# Reading a minibinder interface on a PTS EIIA protein

A phenylalanine on one of the target's helices is our landmark: in the starting model, side chains from three different binder helices gathered around it. The target is a bacterial PTS EIIA type-2 domain-containing protein, and its partner here is a 64-residue minibinder. Nothing was measured in the laboratory; all structures and effects on binding are computed predictions.

Here is the target: MIGGLMTLGWFRKKDGKAAAPSGSSKPSSPNPTGSSNGIRLGNLLSDELVLWLPAGKSKDQLIELLIERLCKIKKLGESKRLLSKILEREQGMSTTLDTGLSIPHARIEGLDSISAVFGLIPQGLADPKQPDIVIRAMCVFFTPMRQEMFQQHLYLLRGVSALFQPAFIDDLLKKKTPGEVIAYIEGRESA

And here is the starting binder: MSDREIIDLLLEKLRKVDFNKEEKELLQEMTDAKGVDHFHEIVKKNGGLFGDMIMKYIRYIRAR

Predicted starting complex, target first:
Amino acid sequence: MIGGLMTLGWFRKKDGKAAAPSGSSKPSSPNPTGSSNGIRLGNLLSDELVLWLPAGKSKDQLIELLIERLCKIKKLGESKRLLSKILEREQGMSTTLDTGLSIPHARIEGLDSISAVFGLIPQGLADPKQPDIVIRAMCVFFTPMRQEMFQQHLYLLRGVSALFQPAFIDDLLKKKTPGEVIAYIEGRESA
Amino acid sequence: MSDREIIDLLLEKLRKVDFNKEEKELLQEMTDAKGVDHFHEIVKKNGGLFGDMIMKYIRYIRAR
């Protein structure tokens, strides 16, 4: 069974589903709110925003490569400012999970929309702050600072963290093209 | 959900984590915020520590 990102959202406490046995769960009222409550990673990516990262570089150097690509493709201006914000954030707790996914991220003043870039690391890279953990995939994203983006920021962070289990990353590392990577991510986000 | 309800739900989830003293103090400050705008100013002022707390929560729920 495939667990989608939507089933693990931050805001499912009042789902009402657990109270359903009582019969009048809710009179259906009208609107199918086909709400797209969460940003999906696959929708943020394009072939040019999926990279296989080279061996022999530090974590910070790989983050820089990803940010340079993101800034070039999305026309986000100077990559040095965005890199500085990510490195500042990484001085705290590492964003690398024991699953092998690293999620360097920051909220940015003046950014119009959430932007993301994804990298695979076939040879692996030991996380400097957690030496027993090997980074095999890296998702760098930036979120606008605006208050209305707060929920989407948290939703994306939680959803990507839940999706990228070790077996999922294993499967991604077998893909040969950015299109295959994106399709696989989209397929699992849609399930 | 309203912005206030979203904040309340997030804070309820964060309370499940065994935070250190500094993180507990920020959690209390966020809980005592005088409205949605004040909450976001607190988060913006403490972005690094807040981010650490979110990553701790993510690790917490993964371990369960």

That phenylalanine is target F150. With target L154, W10 and F11, it formed a hydrophobic face that met binder helices 1, 3 and 4. Helix 4 also ran past target R89 and along the target loop from G92 to D98. We will compare each mutant with the current lead, meaning the best design up to that point.

## Helix 4 and the hydrophobic face

We begin near the end of helix 4 with R62K. Binder R62 formed a salt bridge with target D98. Predicted binding was about the same, so the starting design remained the current lead. The lysine left D98 and hydrogen-bonded to the backbone of target S161, perhaps trading one polar interaction for another of similar value.

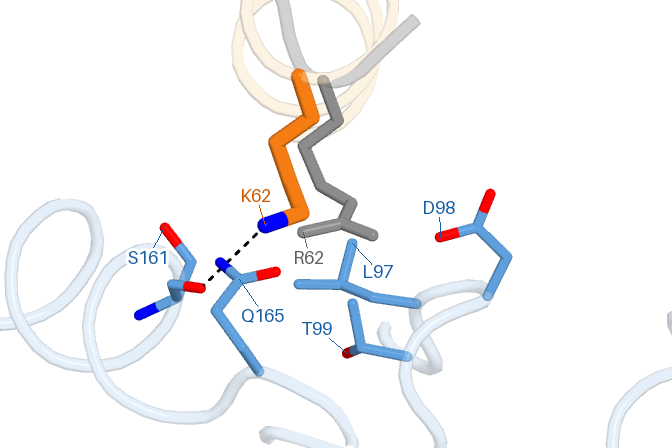
R62K near target D98 and S161, with the old side chain in gray, the new one in orange and target residues in blue. In every panel, a dashed line is a polar contact in that particular model; only those that persist from model to model count as bonds in the text.

At the other end of that helix, G48N replaced a glycine that had no steady contact with the target. This mutant was predicted to bind more tightly and became the current lead. The asparagine rested against target R89, so the gain may have come from putting a side chain where there had been none.

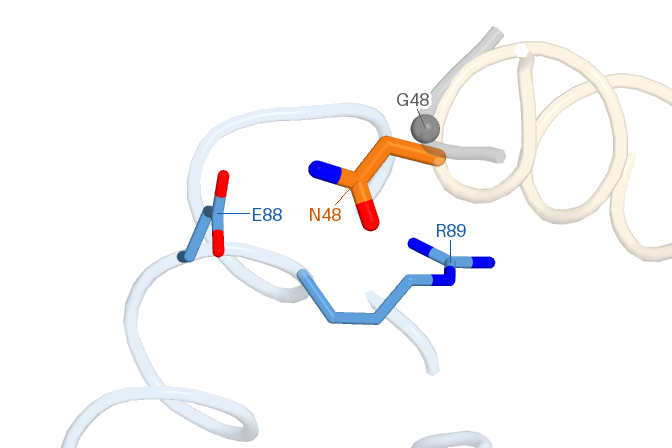
G48N beside target E88 and R89.

Now consider a pair of helix 4 edits, F50L/I58V. Binder F50 lay against target F150, while I58 touched target L97, L157 and S161. The pair was predicted to impair binding severely and was dropped. The binder could no longer be placed reliably on the target, so we have no new contacts to inspect. Both edits shrank hydrophobic side chains and may have loosened the packing, but this mutant alone could not separate their effects.

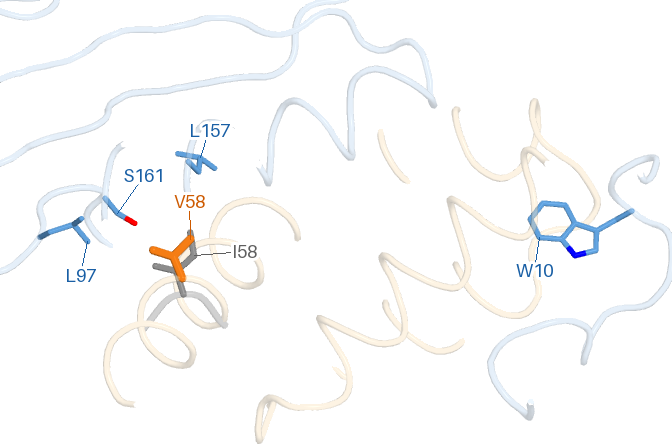
The I58V edit with target W10, L97, L157 and S161.

Over on helix 1, L10F changed a leucine nestled among target W10, F150 and L154. The mutant was predicted to bind more weakly, and the leucine stayed. The phenylalanine reached the same partners, but binder K13 lost touch with target W10, and binder L9 picked up the target's own K13. The larger ring probably fitted only by disturbing its surroundings.

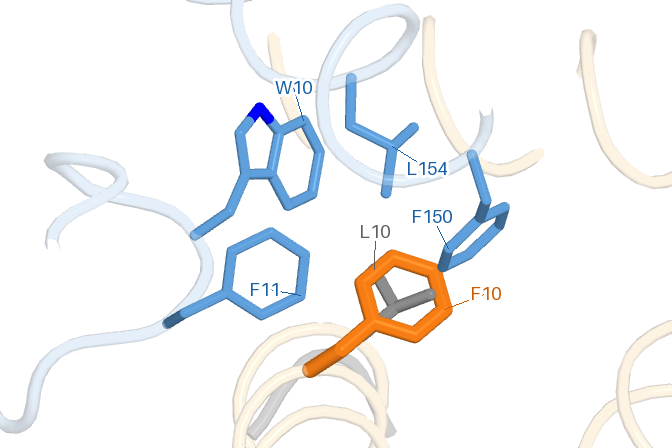
L10F among target W10, F11, F150 and L154.

## Around the rim

The mutant G47D/R64Q altered a position early in helix 4 and the binder's terminal residue. Neither had a steady partner on the target. Together, the edits were predicted to improve binding, and both joined G48N in the current lead.

Binder D47 formed a salt bridge with target R107, while Q64 remained without a partner. Elsewhere, binder M55 gained target H105 and binder R62 gained target L97, whereas binder N48 and I58 lost target R89 and S161, respectively. An acid facing an arginine is the most plausible explanation, although neither edit was examined alone.

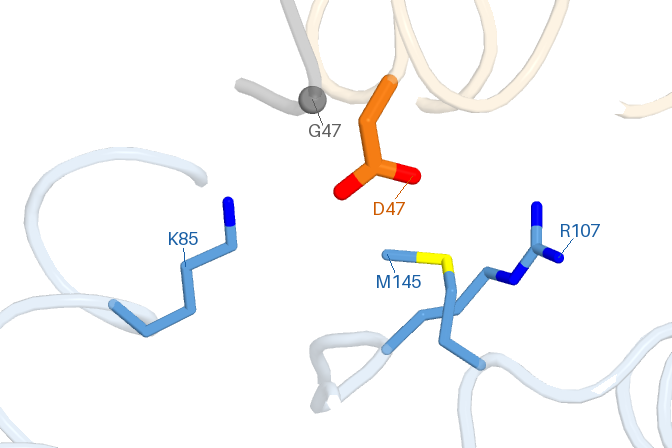
The G47D edit with target K85, R107 and M145.

In a binder loop, A33Y put a large aromatic side chain in place of an alanine that made no consistent target contact. Predicted binding was essentially unchanged, and the edit was not kept. The tyrosine found no partner either, presumably because it sat too far from the target. Binder I6 lost its contact with target Q151, at no evident cost.

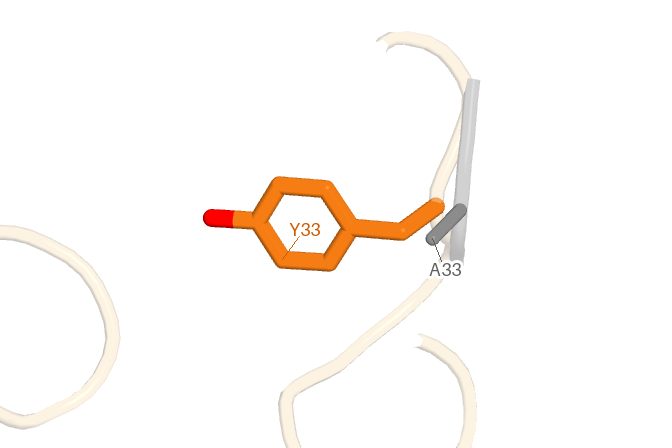
A33Y, with the old binder laid onto the new pose and no target residue near enough to be drawn.

## Along the target loop

In the middle of helix 4, M55T replaced a methionine that reached target M93, T95, H105 and L157. This edit was predicted to impair binding, so the current lead kept its methionine. Of those partners, threonine held only M93, and a new contact between binder R62 and target T99 did not make up the difference. A long, flexible side chain can thread between loop, strand and helix; the short, branched threonine probably could not fill that space.

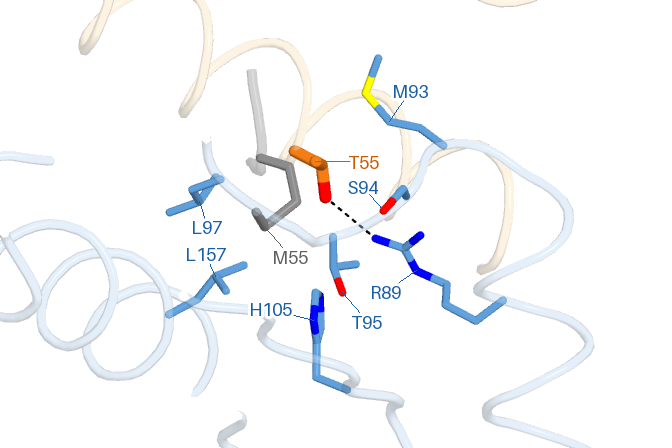
M55T surrounded by target M93, T95, H105 and L157.

Next came R4L/D52L. Binder R4, on helix 1, had no steady target contact. Binder D52, on helix 4, formed a salt bridge with target R89, lay against G92 and M93, and hydrogen-bonded to the M93 backbone. The mutant was predicted to bind about as tightly as the current lead, which stayed in place.

Binder L4 engaged nothing on the target, and L52 kept the packing but lost both polar interactions. Binder G51 also lost its backbone hydrogen bond to target R89, and binder M55 lost target M93, while binder N48 regained R89. These contacts do not readily explain the tie. One possibility is that the aspartate's bonds only just repaid the cost of taking its charge away from water.

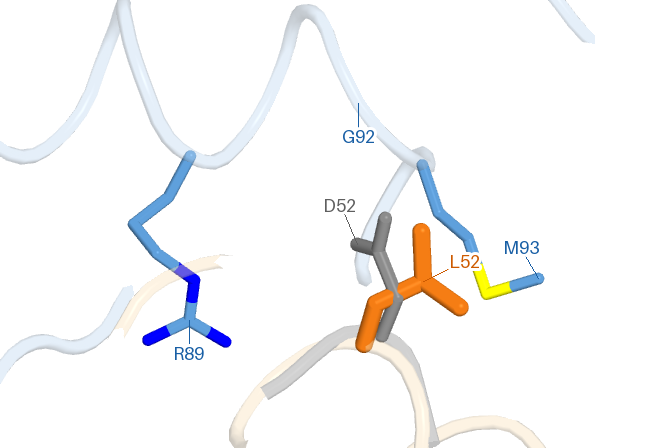
The D52L edit next to target R89, G92 and M93.

## Around target F150

Back at our landmark, F50L appeared on its own, replacing the helix 4 ring that leaned on target F150. The mutant was predicted to bind far more weakly and was set aside. Leucine still touched F150, and binder V43 now did too, while binder M55 lost target H105.

Notice that keeping a neighbor did not mean keeping the quality of the interaction. The broad aromatic surface probably supplied a fit that leucine could not. This edit may also have been enough to explain the F50L/I58V result, which leaves the effect of I58V unknown.

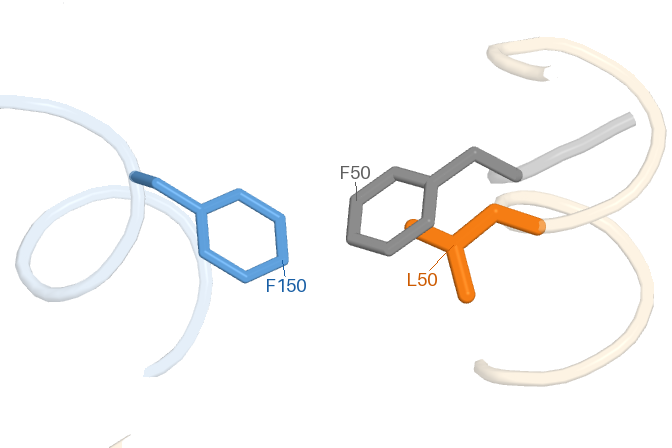
F50L facing target F150.

On helix 1, I6F changed an isoleucine whose only steady partner in the current lead was target Q151. The mutant was predicted to bind more tightly, and the edit was carried forward. The new ring touched target F11, F150, Q151, L154 and Y155, and binder D3 gained a hydrogen bond to Q151. The likely reason is that phenylalanine filled an aromatic-lined space that isoleucine had left partly empty.

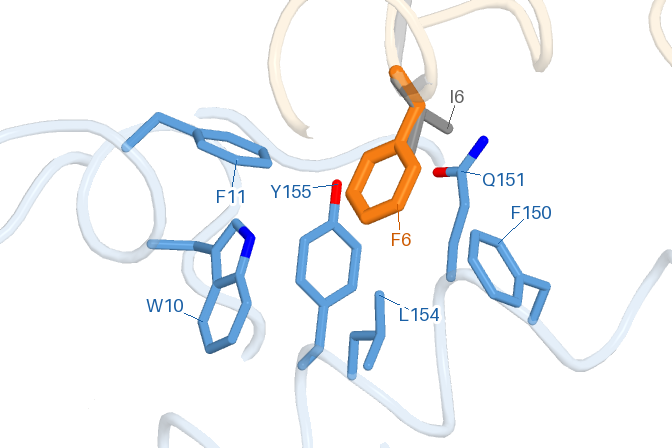
I6F with target F11, F150, Q151, L154 and Y155, the old binder laid onto the new pose.

## Across helices 1 and 4

Returning to helix 4, R59K exchanged an arginine that lay along target M93 and hydrogen-bonded to the backbones of target S94 and T96. There was no clear change in predicted binding, and arginine was retained. Lysine kept M93 and the S94 bond, lost the T96 bond and added packing against target L97. The loss and the gain may have roughly balanced.

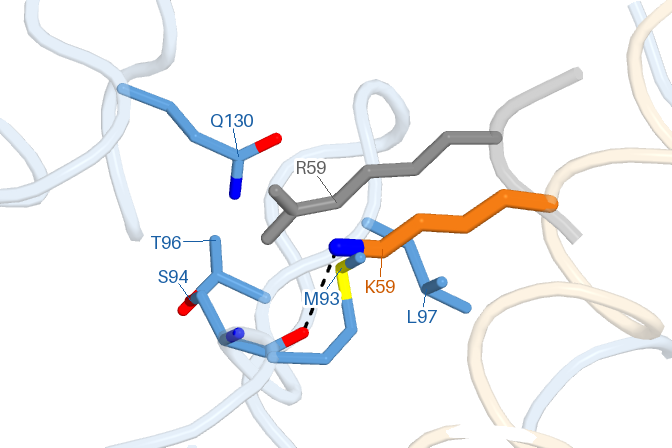
R59K alongside target M93, S94, T96 and L97.

The edit L10R revisited the helix 1 leucine, which now sat against target F11, F150 and L154. It was predicted to impair binding greatly and went no further. Arginine retained only F11. Binder F6 also lost target F11 and F150, and binder D3 lost its hydrogen bond to target Q151. Burying a charge among hydrophobic groups is costly, and here it appears to have unsettled the neighboring turns of the helix as well.

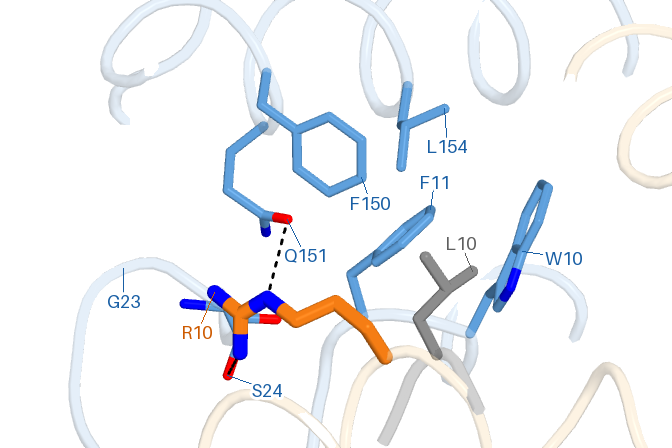
L10R with target W10, F11, F150, Q151 and L154.

On helix 4, I54M replaced an isoleucine in contact with target W10 and L154. Predicted binding held roughly level, leaving the current lead as it was. Methionine kept both partners; meanwhile, binder M1 gained target F11 and binder M55 lost target L157. This position seemed able to accommodate either hydrophobic shape.

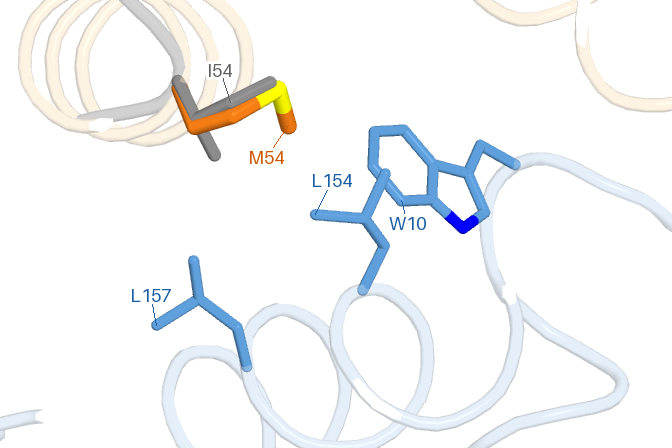
I54M near target W10, L154 and L157.

With R59Q, a neutral amide replaced the binder arginine that touched target M93 and bonded to the S94 and T96 backbones. This mutant was predicted to bind about equally well and was not adopted. Glutamine stayed against M93 but made neither hydrogen bond, and binder I58 lost target L97. Taken with the lysine mutant, this suggests that the charge and hydrogen bonds at position 59 added little net benefit.

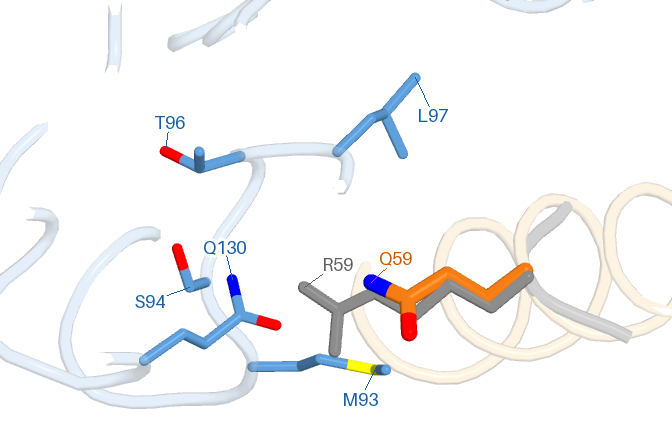
R59Q beside target M93, S94, T96 and L97.

The mutant N48Q/K56M carried two helix 4 edits. In the current lead, binder N48 rested against target E88, and binder K56 against target M93. The pair left predicted binding much as it was, and neither edit was kept. Binder Q48 touched target R89 and hydrogen-bonded to its backbone, while M56 stayed on M93. Both replacements may simply have done comparable jobs, though opposing effects cannot be excluded.

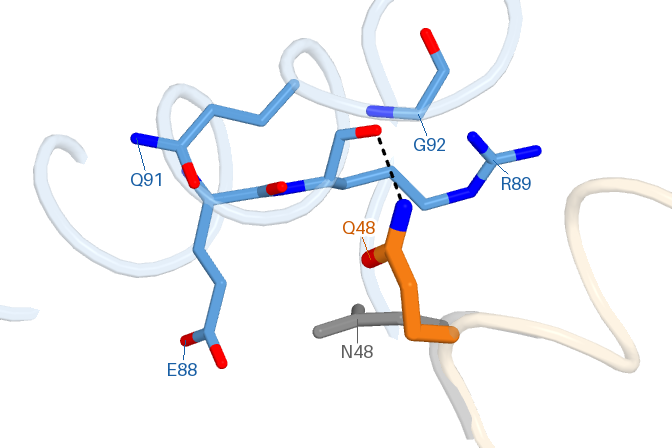
The N48Q edit with target E88, R89, Q91 and G92.

## The interface as a whole

The best design overall carried I6F/G47D/G48N/R64Q. It was predicted to bind far more tightly than the starting design, and its interface was modelled with confidence.

Here is its sequence: MSDREFIDLLLEKLRKVDFNKEEKELLQEMTDAKGVDHFHEIVKKNDNLFGDMIMKYIRYIRAQ

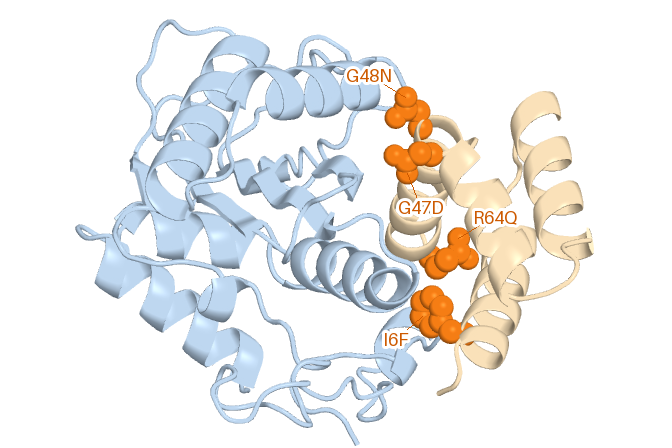
The whole final complex, with the target in pale blue, the binder in pale orange and side chains that differ from the start as orange spheres.

So what does this target want from a binder? Above all, the predictions favor well-fitted hydrophobic packing around target F150 and L154, with phenylalanines at binder positions 6 and 50 and leucine at 10. Along the target loop, they favor the reach of methionine at binder position 55. Binder position 54 accepted isoleucine or methionine, while I58 covered target L97 and L157 but was never changed alone.

At the rim, the predictions favor an amide side chain over glycine at binder position 48, and possibly an acid at 47. The acid is less certain, because it arrived with R64Q and its salt bridge to target R107 was not a steady feature of the final model. Binder positions 52, 56, 59 and 62 tolerated the replacements tried, even where salt bridges or hydrogen bonds disappeared.

The changes to avoid, by these predictions, are those that spoil the hydrophobic fit: leucine in place of the binder's ring at 50, a short polar side chain at 55, and an aromatic ring or, especially, a positive charge at 10.